Mutating a minibinder against a Parvimonas zinc-ribbon protein

The target is a zinc-ribbon 15 domain-containing protein from Parvimonas, possibly a single domain of it. Its binding site consists mostly of strands, with exposed backbone, many aromatic and aliphatic side chains, and several serines and basic residues.

Target sequence: MIIFYGSKVRSKKIGETKEECRCDHCNNTSIWTLYNDKRWFTLFFIPIFPFSSKKFLACPVCGWGIKVDDKNSDKIVPLVKLYDK

Starting binder, 64 residues: GPYYPDEYPVFDPNQDKYGYTRDEFREDDGSILIVETYKKDGKIIIDLTYKKKNKEYYFTIILN

A model of the two together, with the target as the first chain:
């Protein structure tokens, strides 16, 4: 039996900026979206469990953005409101 | 949102004369998921090791 395994990223919108932001990439002004990107282990192409996550703040018009990490979290988190479920 | 390419390594017991494979799924923060697949006692064993910072997590899947 051939065993297929791998990983797949699933992206979820978890919040947005409190104010509009100008995108340096596309020059549009918009509310930016905060994504939580989870990387799932897959077995036979089925997501089994997530083993990694990243947060990414992106312009909704062009998709350009910045990764949220420990170095910039203190500056980014106050600018964002999280969605309720 | 950002792109992460899918990766689909395979274990084929007919092509691996030792019946063992090891693959790594590395993250850009330095964390790693290690997948080791082999046959033991007529079963296929998939051992998963996840390393993040100073912590390791282990999980095993057994296919009969």
């Amino acid at each position: 039996m051939i065993i297929f395994y791998g990983s797949k990223v699933r992206s979820k919108k978890i919040g947005e900026t409190k104010e509009e932001c100008r995108c340096d990439h596309c020059n549009n002004t918009s509310i930016w979206t905060l994504y939580n990107d989870k990387r799932w282990f897959t077995l036979f192409f089925i997501p089994i469990f997530p083993f990694s996550s990243k947060k990414f703040l992106a312009c909704p018009v062009c998709g350009w953005g910045i990764k949220v990490d420990d170095k910039n979290s203190d500056k980014i988190v106050p600018l964002v409101k999280l969605y309720d479920k | 949102g950002p792109y992460y390419p899918d990766e689909y390594p395979v274990f084929d017991p007919n092509q691996d004369k030792y019946g063992y494979t090891r693959d790594e799924f590395r993250e850009d923060d330095g964390s790693i998921l290690i997948v080791e697949t082999y046959k033991k006692d007529g079963k296929i064993i998939i051992d998963l090791t996840y390393k993040k910072k100073n912590k390791e997590y282990y999980f095993t899947i057994i296919l009969n």

Nothing here is measured in a laboratory: all structures and effects on binding are computed predictions. Each design is made from the best design so far and compared with it, and its mutations carry forward only if it does better.

1. Q: In the binder's first strand, Tyr8 rests against target Phe45 and Val10 against target Phe4. What does p.Tyr8Gln/p.Val10Leu do?
A: Predicted binding stays about the same, and the starting design remains. Gln8 still meets target Phe45, while Leu10 reaches target Ile2 as well as Phe4. The pair is probably tolerated because the original packing partners are preserved.

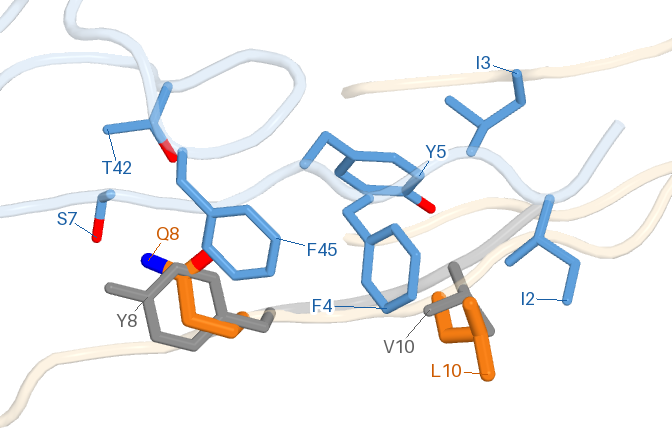
Binder p.Tyr8Gln/p.Val10Leu near target Ile2, Phe4 and Phe45, with old side chains gray, new ones orange and target residues blue. These views use one predicted model apiece and draw its polar contacts as dashes; the text goes by what most predictions agree on, which may be fewer bonds.

2. Q: Binder Thr21, in the second strand, hydrogen-bonds to target Tyr5. How does p.Thr21Gln fare?
A: The modelled interaction gets stronger, and Gln21 is kept. It only grazes target Tyr5, while binder Phe25 gains packing against target Arg39. The local contacts do not explain the improvement, which may be indirect.

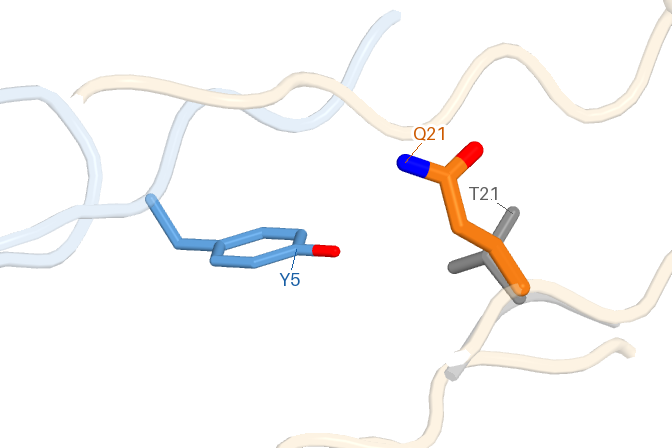
Binder p.Thr21Gln beside target Tyr5.

3. Q: In the binder's opening loop, Pro2 has no lasting target contact, while Asp6 lies against target Lys8 and hydrogen-bonds to the backbone of target Val9. What follows from p.Pro2Glu/p.Asp6Tyr?
A: This design underperforms in silico and is dropped. Glu2 merely brushes the target. Tyr6 meets target Ser7, Lys8 and Phe45 but lacks the bond to Val9. That bond may be worth more than the added packing, although either mutation could be responsible.

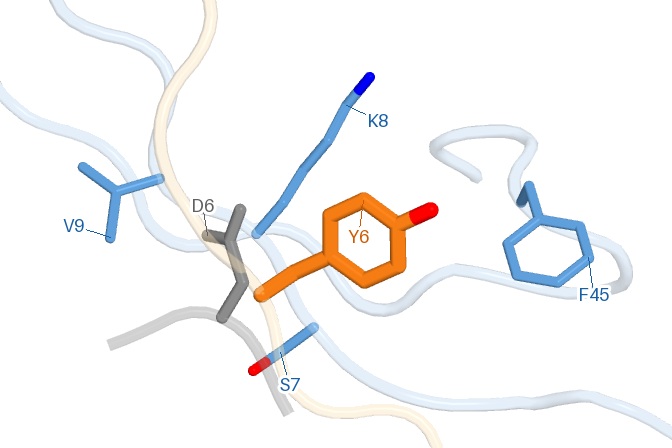
Binder p.Asp6Tyr with target Ser7, Lys8, Val9 and Phe45.

4. Q: Binder Asp23, in the second strand, touches and hydrogen-bonds to target Tyr5. Binder Leu33, in the third, sits against target Phe41 and Phe51. What is the effect of p.Asp23Leu/p.Leu33Phe?
A: The pair is predicted to diminish binding and is discarded. The binder cannot be placed reliably, so its new contacts are unknown. A lost hydrogen bond or crowding among the rings is plausible, but the two mutations cannot be separated.

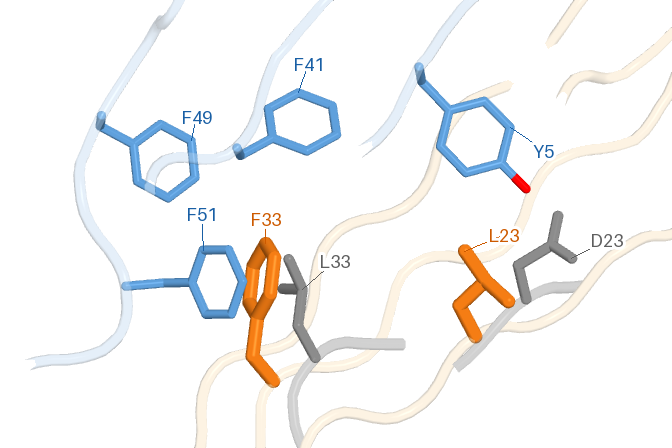
Binder p.Asp23Leu/p.Leu33Phe with target Tyr5, Phe41, Phe49 and Phe51.

5. Q: Binder Tyr8 contacts target Phe45, and binder Phe25, in the second strand, lies across target Tyr5, Gly6, Ser7, Arg39 and Phe51. What happens with p.Tyr8Glu/p.Phe25Asp?
A: The modelled interaction gets much weaker, and neither mutation is kept. No trustworthy arrangement of the complex emerges. Swapping two rings for carboxylates probably removes packing and puts charge against nonpolar surface, though each mutation's share is unknown.

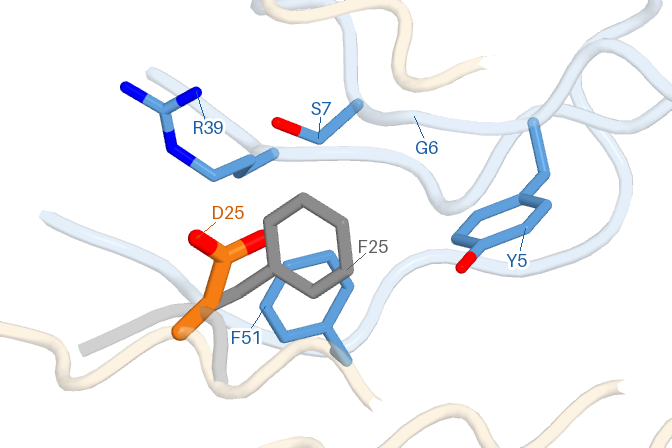
Binder p.Phe25Asp with target Tyr5, Gly6, Ser7, Arg39 and Phe51.

6. Q: Gly1, at the binder's amino terminus, lightly touches target Asp37 and Phe56. Does p.Gly1Asp matter?
A: It is predicted to diminish binding, so Gly1 stays. Asp1 makes no persistent contact, and binder Ile61 loses its packing against target Leu43. Repulsion from target Asp37 or the loss of glycine's flexibility could be the cause.

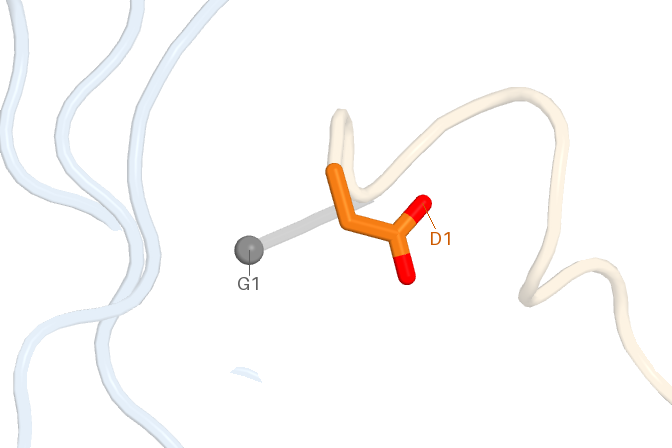
Binder p.Gly1Asp, with the old binder laid onto the new pose and no target residue near enough to draw.

7. Q: Binder Thr37, in the third strand, is just within reach of target Tyr5. How does p.Thr37Leu compare?
A: In silico it outperforms the best design so far, and Leu37 carries forward. The leucine settles against target Ile3 and Tyr5, although binder Phe25 loses contact with target Arg39. A larger, nonpolar side chain likely fills this hydrophobic patch better than threonine can.

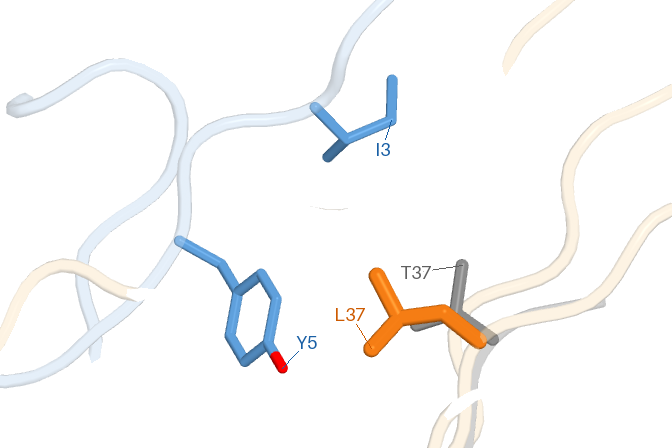
Binder p.Thr37Leu beside target Ile3 and Tyr5.

8. Q: Binder Pro9, in the first strand, touches target Tyr5 and pairs with its backbone. Binder Tyr50, in the fourth, leans on target Phe51 and hydrogen-bonds to its backbone. What does p.Pro9Phe/p.Tyr50Trp bring?
A: Together they are predicted to boost binding, and both are kept. The earlier contacts at both positions persist, and Trp50 adds target Phe49. Elsewhere, binder Tyr4 gains a hydrogen bond to target Lys54, while binder Asp28 loses its salt bridge to target Lys67. Larger rings may cover this aromatic surface more fully, but neither can be credited alone.

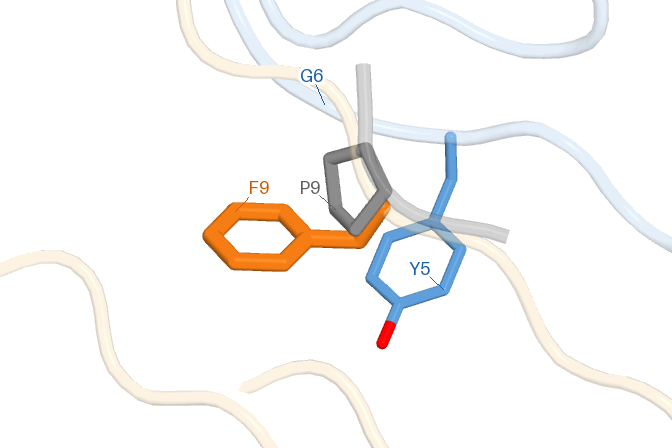
Binder p.Pro9Phe beside target Tyr5 and Gly6.

9. Q: Binder Phe25 now rests on target Gly6 and Phe51. What comes of p.Phe25Met?
A: The modelled interaction hardly changes, so Phe25 remains. Met25 holds on to target Phe51, and binder Phe9 picks up target Gly6, while binder Asp6 loses its bond to target Val9. A flexible hydrophobic chain appears able to stand in for the ring.

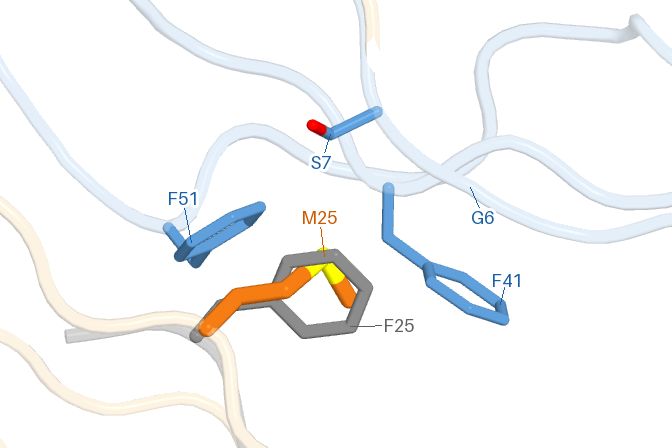
Binder p.Phe25Met with target Gly6, Ser7, Phe41 and Phe51.

10. Q: Binder Leu48, in the fourth strand, contacts target Phe41. What is the result of p.Leu48Gly?
A: The design performs about equally in silico and is not adopted. Gly48 has no stable contact with the target. The leucine seems dispensable, perhaps because binder Leu33 and Val35 also cover target Phe41.

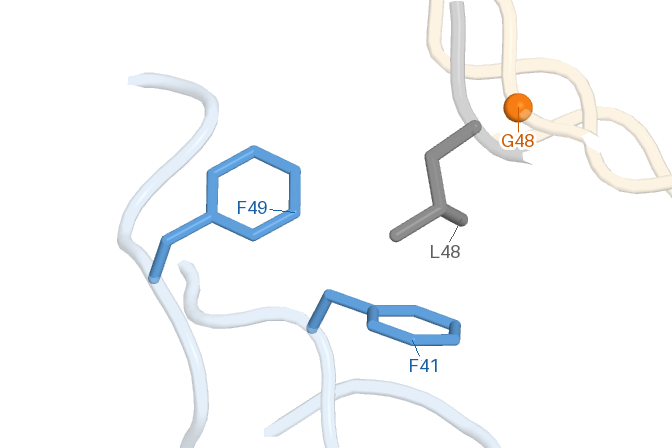
Binder p.Leu48Gly near target Phe41 and Phe49.

11. Q: Asp29, in a binder loop, touches target Ser52 and hydrogen-bonds to the backbone of target Ser53. How does p.Asp29Thr do?
A: Little change in binding is predicted, and Asp29 stays. Thr29 hydrogen-bonds to target Ser52 and meets target Lys54, while binder Glu27 gives up its own bond to that serine. One set of polar contacts apparently replaces another of similar value.

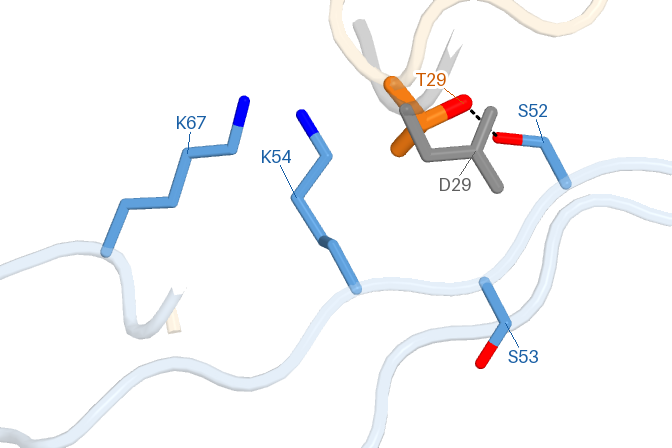
Binder p.Asp29Thr with target Ser52, Ser53, Lys54 and Lys67.

12. Q: Binder Glu7, just before the first strand, hydrogen-bonds to target Ser7 through both backbone and side chain. Binder Asp23 still touches and bonds to target Tyr5. What does p.Glu7Pro/p.Asp23Val do?
A: The modelled interaction gets stronger, and both mutations carry forward. Pro7 retains the backbone bond to target Ser7, and Val23 packs against target Tyr5, as binder Gln21 now does. Proline may stiffen the loop, and valine suits both a strand and an aromatic neighbour, but their effects are not isolated. A nonpolar residue at binder position 23 is evidently acceptable here, so the outcome of design 4 may reflect leucine's shape, binder Phe33 or the different surrounding sequence.

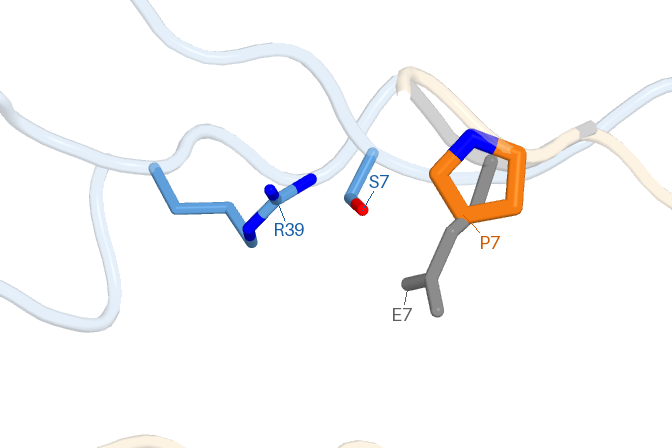
Binder p.Glu7Pro beside target Ser7 and Arg39.

13. Q: With Pro7 and Val23 in the binder, its Phe25 contacts target Gly6, Ser7 and Phe51. How does p.Phe25Met fare in this setting?
A: It is roughly level with the best design so far in silico and is left out. Met25 touches target Gly6 and Phe51 but not Ser7, and binder Asp6 gains a salt bridge to target Arg39. As in design 9, hydrophobic bulk seems sufficient without a ring.

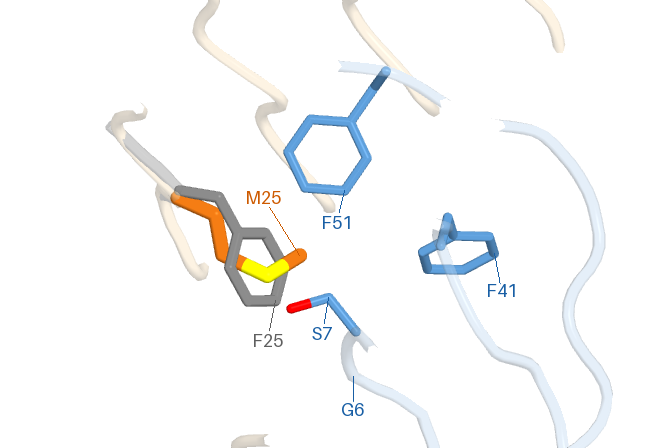
Binder p.Phe25Met among target Gly6, Ser7, Phe41 and Phe51.

14. Q: Binder Leu37 sits against target Ile3 and Tyr5. What follows from p.Leu37Ile?
A: Predicted binding is essentially unchanged, so Leu37 stays. Ile37 meets the same target residues, with some contacts gained and others lost elsewhere. Size and nonpolar character probably matter more here than where the side chain branches.

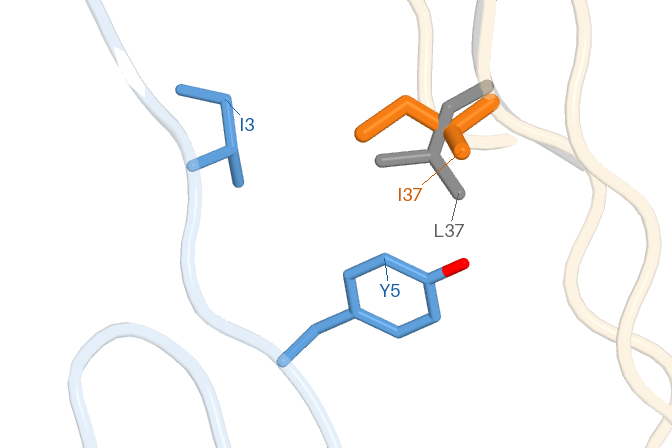
Binder p.Leu37Ile beside target Ile3 and Tyr5.

15. Q: Binder Pro13, in the loop after the first strand, skims target Met1. What is the effect of p.Pro13Tyr?
A: The modelled interaction holds steady, and the mutation is not retained. Tyr13 forms a backbone-to-backbone hydrogen bond with target Met1, while binder Leu63 gains target Ile3 and loses target Phe44. A bond at a potentially mobile chain end may add little.

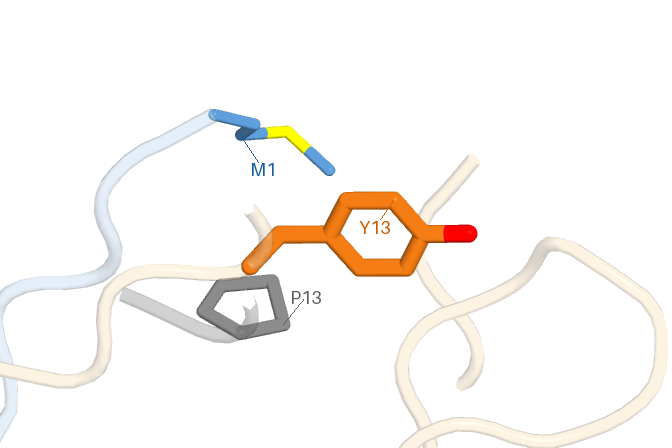
Binder p.Pro13Tyr beside target Met1.

16. Q: In that same loop, binder Asp12 lies against target Ile2, and binder Pro13 only grazes target Met1. What happens with p.Asp12Met/p.Pro13Ala?
A: No clear difference in binding is predicted, and neither mutation is kept. Met12 reaches target Ile2 and Phe4, and Ala13 pairs with the backbone of target Ile3. The binder's opening loop also changes partners: its Pro2 moves from target Phe56 to Trp64, and its Tyr4 loses packing against target Val9 and a bond to target Asp37. Gains and losses may cancel.

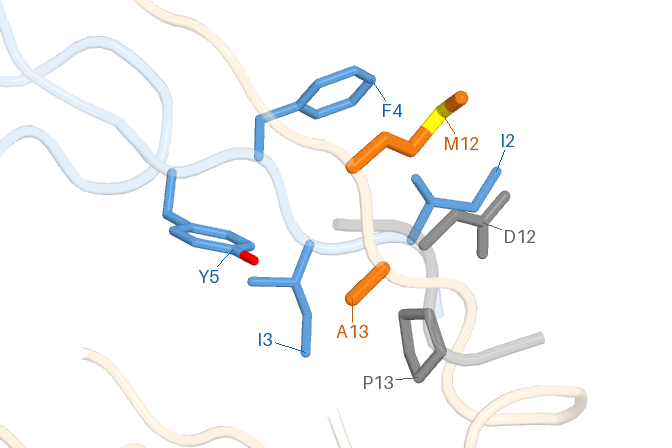
Binder p.Asp12Met/p.Pro13Ala near target Ile2, Ile3, Phe4 and Tyr5, with the old binder laid onto the new pose.

The best design overall is design 12, carrying p.Glu7Pro/p.Pro9Phe/p.Thr21Gln/p.Asp23Val/p.Thr37Leu/p.Tyr50Trp. It far outperforms the starting binder in silico, and its interface is predicted with confidence.

Final sequence: GPYYPDPYFVFDPNQDKYGYQRVEFREDDGSILIVELYKKDGKIIIDLTWKKKNKEYYFTIILN

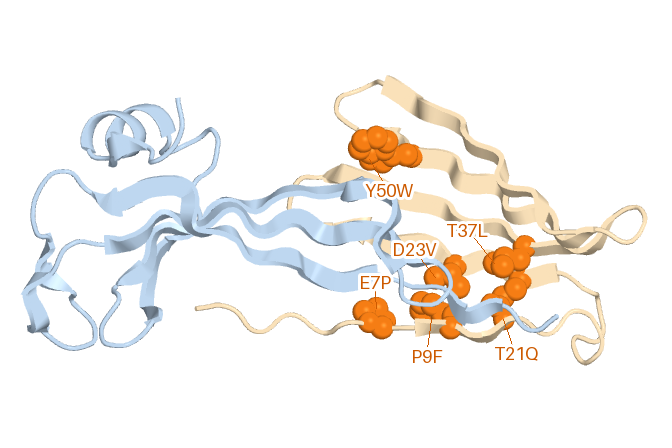
The whole final complex, with the target pale blue, the binder pale orange and side chains that differ from the start as orange spheres.

The predictions favor a binder that pairs its backbone with the target's first strand and covers the nearby hydrophobic surface. Binder Pro7, Phe9 and Phe11 make backbone bonds to target Ser7, Tyr5 and Ile3, respectively. Around target Tyr5, the favored binder has glutamine at 21, valine at 23 and leucine or isoleucine at 37, which also reaches target Ile3. Target Phe51 is covered by phenylalanine or methionine at binder position 25, along with binder Leu33 and Trp50, both of which also meet target Phe49. The benefit of binder Phe9 with Trp50, and of Pro7 with Val23, is seen only in pairs.

Polar binder residues complete the modelled interface: Asp6 bonds to the backbone of target Val9, Glu27 pairs with target Arg39, and Asp28 with target Lys54. The mutations tried at binder positions 10, 12, 13, 29 and 48 make little predicted difference, even when they add contacts. The predictions argue against aspartate at binder position 1, Glu2 with Tyr6, Leu23 with Phe33, and above all acidic residues replacing the rings at 8 and 25 together.